Biochemist: The target is a bacterial CSD domain-containing protein: MAETQKQIPALRGTVLWFNHRRGYGFLKRADGEADLFVHYSGIDARGYRQLQPDQRVEFTVVAGEKGPMATNVRVVED

The starting minibinder is: SEEEEEEEFEELLEELMDLVGEYYEEIQKNDGNSEIREKYISKIKKIFPKLQKVAKKVEFKSAEAKMDLEKFRSLERFVKAIIN

Modelled complex:
């Protein structure tokens, strides 16, 4: 039953830092690409929108007017 | 003094973090309006070289200081892409 997992491959990474008052931070990508901007609006609404350093996350990269950004960010258990 | 340089770094870093956050929020609300974008880029250009200069003077030895350095490095790369 691997078909559903292939459909939308999520990227993995960790939270470098997230400033809760300002509502944004950066993720370190597991694939070694440049650090990725994350705004609180890009965090999965079904969970808490507070990220903490070193948390493991899944996310999608989308093109933005200011470069690539993270969306559909969610904390993953490990 | 080392304490004065650390304080200046922290103040400039906080100011840059405020500007980047405001930049993102305002651009999103205004659908990429070029006047608003240029307003924030101008403000960032005024403080970013000062922050870079001060960052070279600070020793980032403690865990807290290393976290601040990591914030600066993330922002430095992001800001360079914005201001060309």
């Amino acid at each position: 039953m691997a078909e559903t997992q292939k459909q939308i491959p999520a990227l993995r990474g960790t939270v470098l830092w997230f400033n809760h008052r300002r509502g944004y931070g950066f993720l370190k990508r597991a694939d070694g690409e440049a650090d990725l901007f994350v705004h609180y609006s890009g965090i999965d609404a079904r969970g808490y929108r507070q990220l903490q350093p070193d948390q493991r996350v899944e996310f999608t990269v989308v093109a933005g007017e200011k470069g690539p950004m993270a969306t559909n960010v969610r904390v993953v258990e490990d | 003094s080392e304490e004065e340089e650390e304080e200046e770094f922290e103040e400039l870093l906080e100011e840059l973090m405020d500007l980047v956050g405001e930049y993102y929020e305002e651009i999103q609300k205004n659908d990429g309006n070029s006047e608003i974008r240029e307003k924030y880029i101008s403000k960032i250009k005024k403080i970013f070289p000062k922050l870079q200069k001060v960052a070279k003077k600070v020793e980032f030895k403690s865990a807290e200081a290393k976290m601040d350095l990591e914030k600066f490095r993330s922002l430095e790369r992001f800001v360079k892409a914005i201001i060309n």

All structures and outcomes here are computed, not measured, so real binding may differ.

In the first step, are M17W, Y24N, G32N and F78W together predicted to weaken or strengthen association?

Structural biologist: Weaken it greatly, so the starting design remains the current lead. The variant has no reliable pose. Originally, binder Met17 lies against target Trp17, Asn19 and Arg22, while binder Tyr24 and Phe78 meet target Phe37. Disturbing these hydrophobic contacts together may be too much.

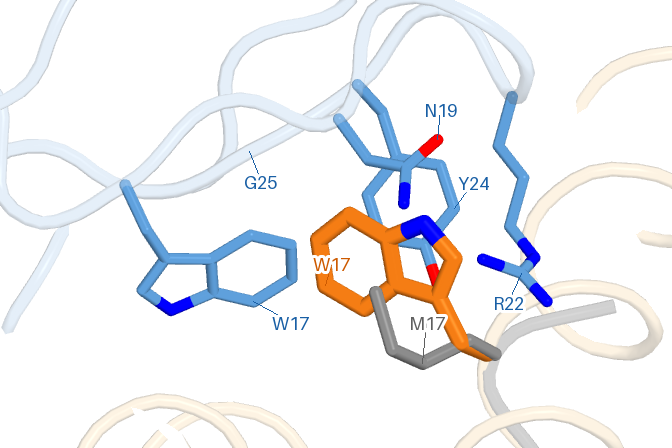
M17W overlaid on the earlier pose, with the old side chain gray, the new one orange, and target Trp17, Asn19, Arg22 and Tyr24 blue. In every panel, a dashed line is a polar contact in that particular model; some don't hold up in repeat predictions, and the text doesn't count them.

Biochemist: Is predicted binding preserved with D18P, G21N, E25R and G32M?

Structural biologist: No, it falls sharply, and we drop them. The placement becomes uncertain. Binder Asp18 normally pairs with target Arg21 and Arg22, and binder Glu25 hydrogen-bonds to target His39. Proline could distort the first helix, and arginine adds positive charge near target arginines.

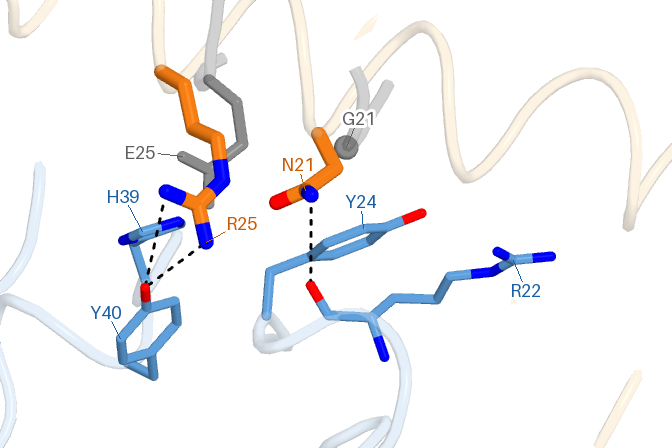
E25R and G21N beside target Arg22, Tyr24, His39 and Tyr40.

Biochemist: Do G21W and K71F raise, lower or preserve modelled binding?

Structural biologist: They lower it greatly and are discarded. No convincing complex emerges. In the current lead, binder Gly21 grazes target Tyr24, and binder Lys71 rests on target Trp17. Position 21 may lack room, although it never changes alone.

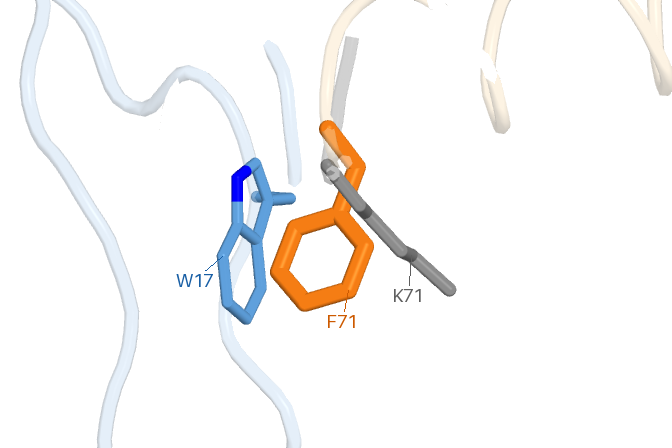
K71F overlaid on the earlier pose beside target Trp17.

Biochemist: Should I27M with Q28E weaken or strengthen association?

Structural biologist: The prediction is stronger association, making this the current lead. Binder Met27 touches target Lys66 as isoleucine did, while Glu28 forms a salt bridge to that lysine where glutamine had no steady partner. Charge pairing plausibly helps, though neither substitution is isolated.

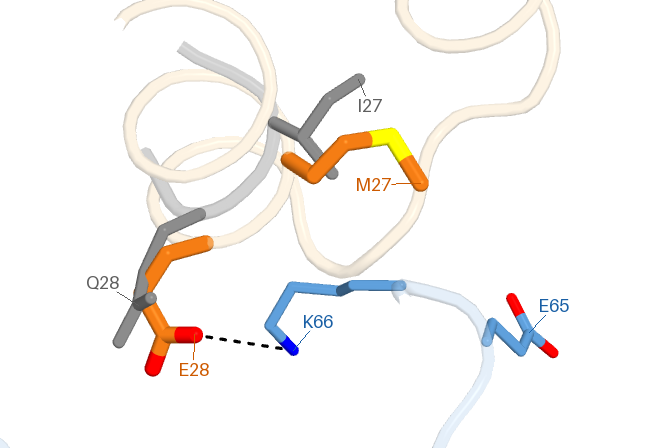
I27M and Q28E beside target Glu65 and Lys66.

Biochemist: Is binding expected to survive V20I and L75A?

Structural biologist: It is predicted to decline, so neither stays. Binder Ile20 keeps valine's contact with target Tyr24 and reaches Phe37. However, Leu75 in the binder's third helix covers target Trp17 and Phe26, whereas alanine only brushes Phe26. That lost coverage may outweigh the gain.

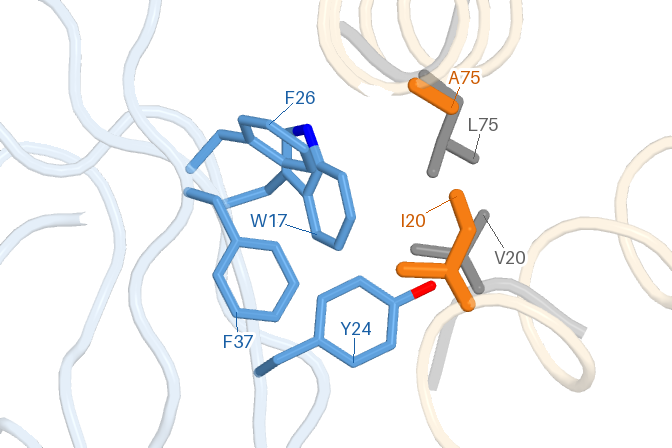
V20I and L75A beside target Trp17, Tyr24, Phe26 and Phe37.

Biochemist: Does R77Q raise, lower or preserve predicted binding?

Structural biologist: It raises it, giving us a new current lead. Binder Arg77 had a salt bridge to target Asp35. Glutamine instead hydrogen-bonds to that residue's side chain and backbone, and nestles against it and target Ala34. The shorter amide apparently fits this loop better.

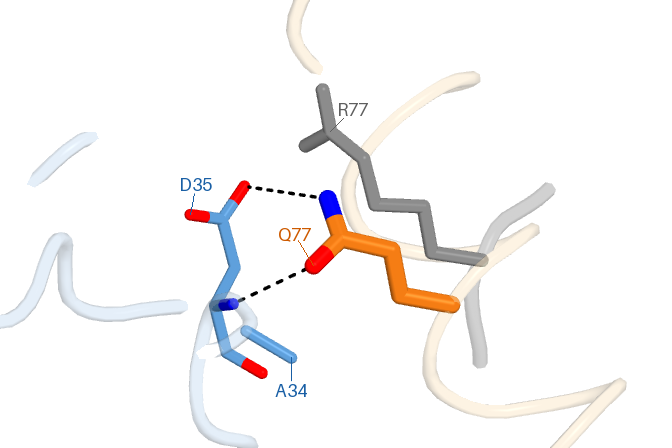
R77Q beside target Ala34 and Asp35.

Biochemist: Do M17Y and L75I weaken or strengthen the modelled association?

Structural biologist: They weaken it and are left behind. Binder Tyr17 loses methionine's contact with target Asn19. Binder Ile75 keeps target Phe26 but misses Trp17, as does neighbouring binder Ser74 now. Poorer coverage of the tryptophan may be responsible.

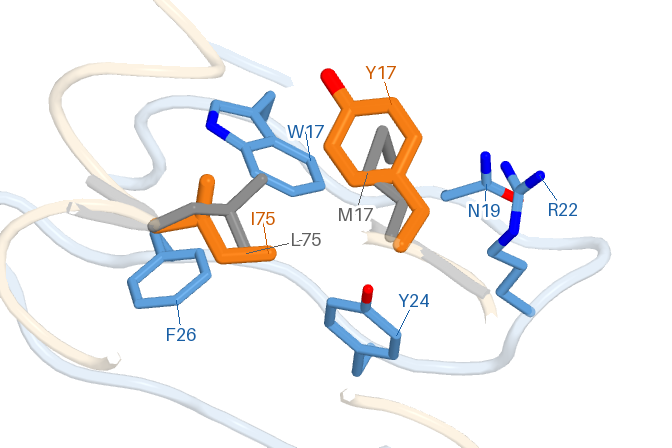
M17Y and L75I beside target Trp17, Asn19, Arg22, Tyr24 and Phe26.

Biochemist: Is predicted binding preserved with Y24F?

Structural biologist: Yes, essentially, and the current lead stands. Either ring at binder position 24 contacts target Phe37, His39, Lys66 and Met69. Only the hydroxyl's hydrogen bond to target Ser41 disappears, suggesting that it contributes little.

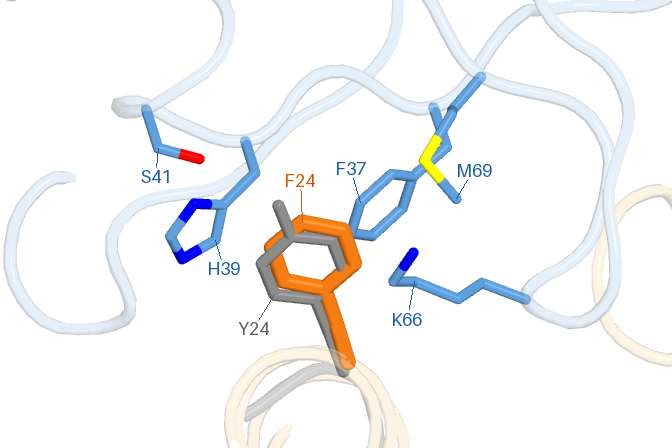
Y24F beside target Phe37, His39, Ser41, Lys66 and Met69.

Biochemist: What about S74I with L75K: higher, lower or unchanged binding?

Structural biologist: Much lower in the prediction, so both go. The variant finds no dependable pose. Binder Ser74 had hydrogen-bonded to target Trp17 and Asp35, which isoleucine's side chain cannot do. Lysine also brings charge where binder Leu75 covered aromatic rings, so either could hurt.

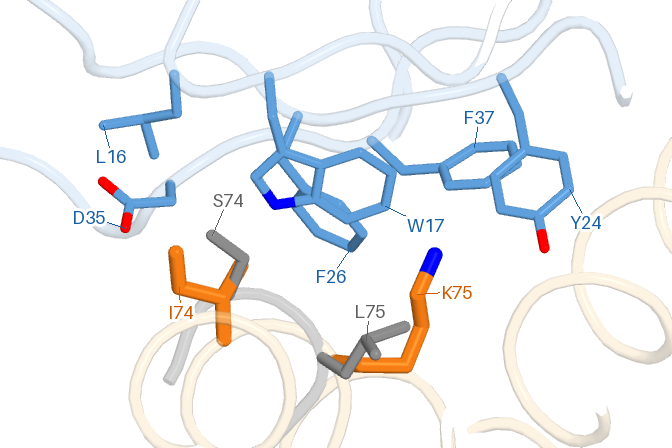
S74I and L75K beside target Trp17, Phe26 and Asp35.

Biochemist: Is F60P expected to weaken or strengthen association?

Structural biologist: Neither, and it is not adopted. This binder loop position has no lasting target contact with either residue. Binder Arg37 loses its hydrogen bond to the backbone of target Glu65, apparently at little cost.

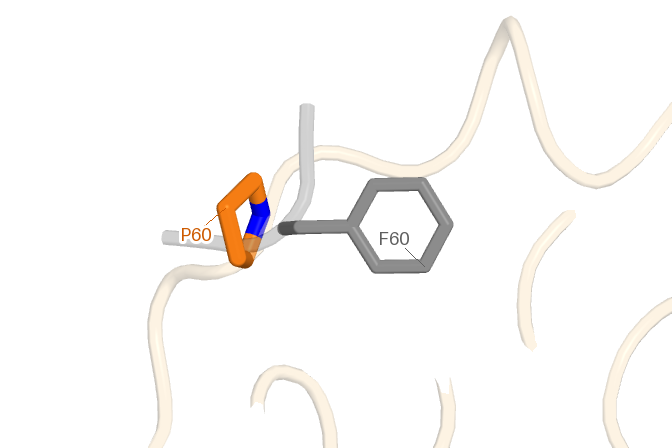
F60P, with no target residue close enough to draw.

Biochemist: Is modelled binding preserved with M17Q, E22D, G32N and E70M?

Structural biologist: Preserved and improved, so this becomes the current lead. Binder Gln17 trades methionine's packing for a hydrogen bond to target Asn19, keeping the backbone bond to target Tyr24. Binder Asp22 gains a salt bridge to target Arg22, which glutamate lacked.

Binder Asn32 touches target Glu65, which glycine only skimmed, and hydrogen-bonds to target Lys66. Binder Met70 extends glutamate's contact with target Leu16 to Trp17. Any of these could contribute.

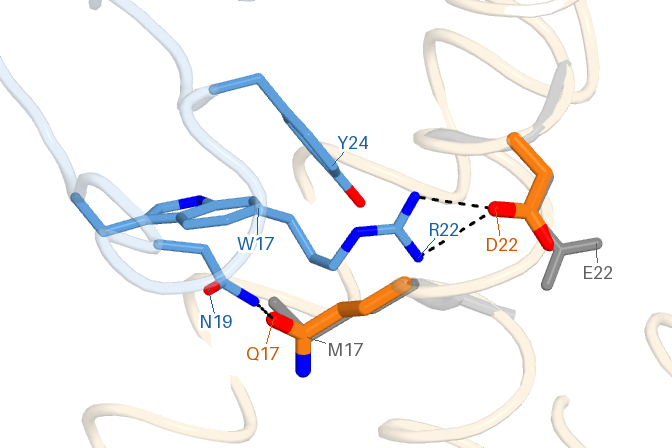
M17Q and E22D beside target Trp17, Asn19, Arg22 and Tyr24.

Biochemist: Would D18N and D22Y raise, lower or preserve binding?

Structural biologist: They are predicted to preserve it, and we keep the current lead. Both binder aspartates give up their salt bridges: Asn18 hydrogen-bonds to target Arg22, and Tyr22 has no stable partner. Binder Gln17 shifts from target Asn19 to Arg22, perhaps compensating.

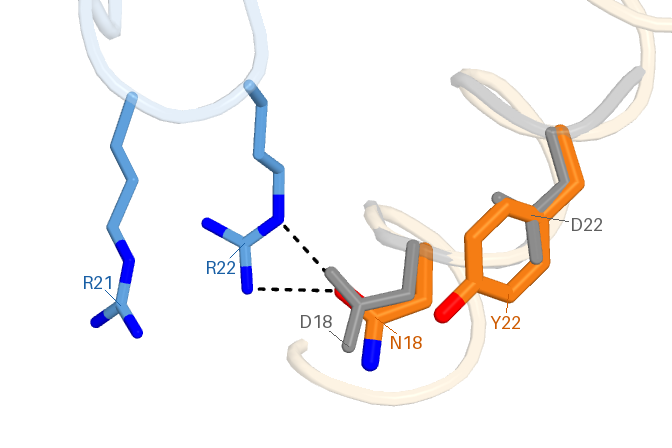
D18N and D22Y beside target Arg21 and Arg22.

Biochemist: On this current lead, does Y24F weaken or strengthen predicted association?

Structural biologist: Neither, so tyrosine stays. Phenylalanine again keeps the ring contacts and loses the bond to target Ser41, supporting the idea that the ring matters more than the hydroxyl.

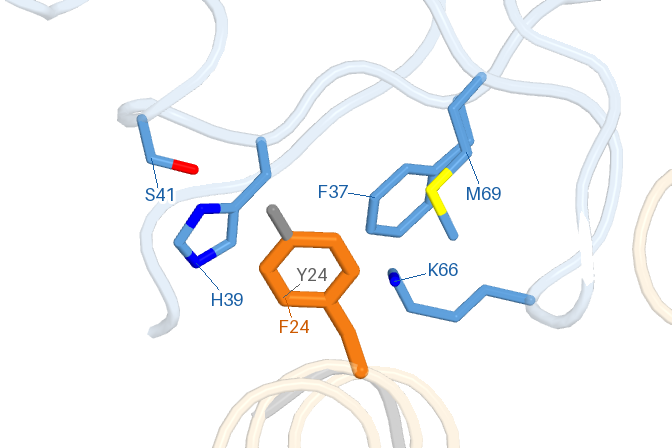
Y24F amid target Phe37, His39, Ser41, Lys66 and Met69.

Biochemist: Is expected binding preserved with D18Y?

Structural biologist: Yes, roughly, without displacing the current lead. Binder Tyr18 gives up the salt bridges to target Arg21 and Arg22, but lies against Arg22 and retains the backbone hydrogen bond. Negative charge seems optional here.

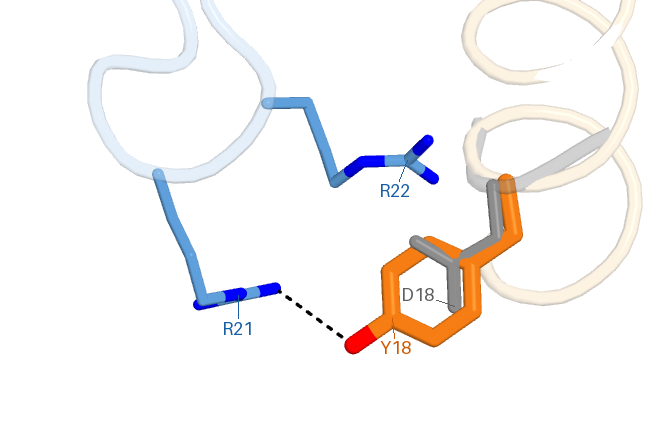
D18Y beside target Arg21 and Arg22.

Biochemist: Does Y23R raise, lower or preserve computed binding?

Structural biologist: It preserves it and is not carried forward. Like tyrosine, binder Arg23 leans on target Lys66 and hydrogen-bonds to its backbone. Reach and a hydrogen-bond donor may suffice.

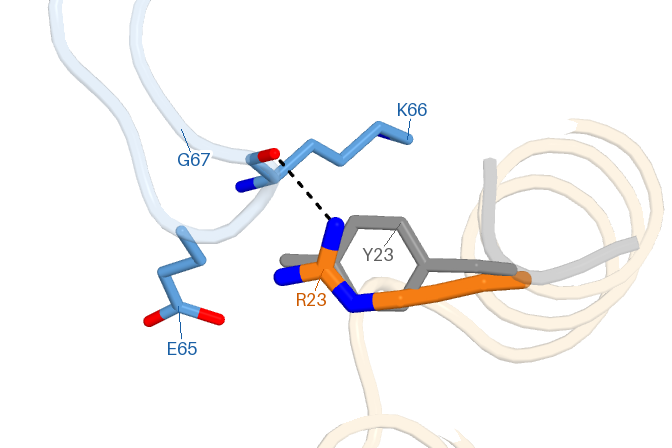
Y23R beside target Glu65, Lys66 and Gly67.

Biochemist: Are E3S and M70Q predicted to weaken or strengthen association?

Structural biologist: Neither, leaving the current lead in place. Binder position 3 makes no persistent target contact either way. Binder Gln70 keeps target Leu16 but loses Trp17, so methionine's extra contact looks dispensable.

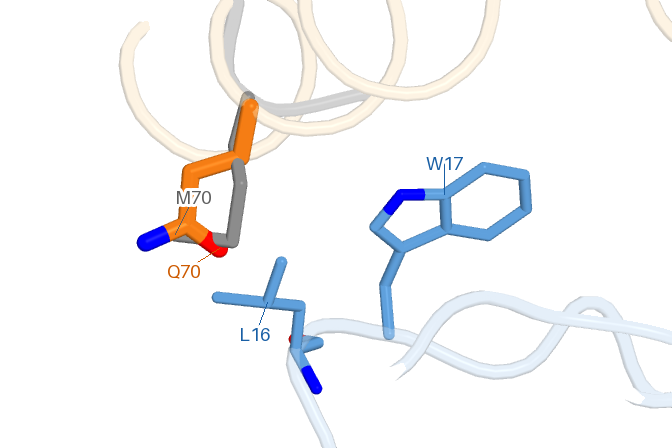
M70Q beside target Leu16 and Trp17.

Biochemist: Is predicted binding preserved with D18Y, K71M, L75Y and Q77H?

Structural biologist: No, it is reduced, and we set them aside. Binder Tyr18 again loses its salt bridges, which was tolerated alone, and Met71 stays on target Trp17. Binder Tyr75 adds packing and a hydrogen bond with target Tyr24, but His77 loses glutamine's bonds to target Asp35. That loss may matter, as may the vanished salt bridges from binder Asp22 and Glu25 to target Arg22.

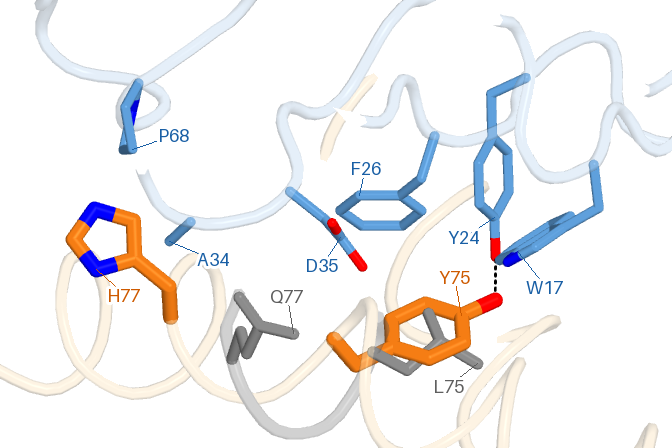
L75Y and Q77H beside target Trp17, Tyr24, Phe26, Ala34 and Asp35.

Biochemist: Do Q17F, D18H, M67L and K71T raise, lower or preserve modelled binding?

Structural biologist: They preserve it, so the current lead holds. Binder Phe17 exchanges the hydrogen bond to target Asn19 for packing across target Trp17, Asn19, Arg22 and Tyr24. Binder His18 replaces salt bridges with hydrogen bonding and packing at target Arg22. Binder Thr71 still meets target Trp17, while Leu67 loses methionine's faint contact there. Gains and losses may balance.

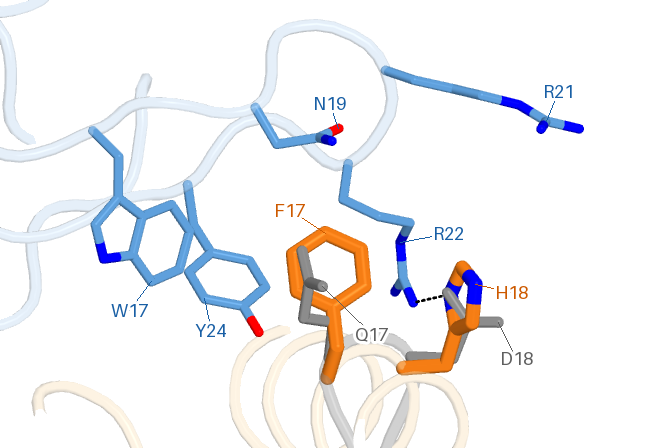
Q17F and D18H beside target Trp17, Asn19, Arg21, Arg22 and Tyr24.

Biochemist: Which design is best overall?

Structural biologist: The one carrying M17Q, E22D, I27M, Q28E, G32N, E70M and R77Q. It has a confidently modelled interface and far better predicted binding than the start: SEEEEEEEFEELLEELQDLVGDYYEEMEKNDNNSEIREKYISKIKKIFPKLQKVAKKVEFKSAEAKMDLMKFRSLEQFVKAIIN

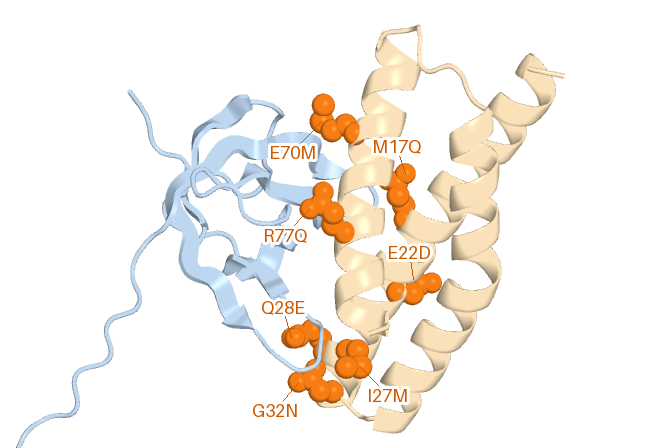
The final complex, with the target pale blue, the binder pale orange and side chains differing from the start as orange spheres.

Biochemist: What does this target want from a binder?

Structural biologist: The predictions favor hydrophobic cover for its aromatic strands: valine at binder position 20, tyrosine or phenylalanine at 24, leucine at 75 and phenylalanine at 78. Around these, they favor serine at 74 and glutamine at 77 for target Asp35, and polar partners for target Lys66, such as binder Glu28 and Asn32. The binder's acids pair with target Arg21 and Arg22, though those at 18 and 22 are replaceable. Position 17 accommodates methionine, glutamine or phenylalanine in the combinations tried.

They disfavor proline in the first helix, enlarging binder Gly21, and replacing binder Leu75 or Ser74, although each of those warnings rests on combined substitutions.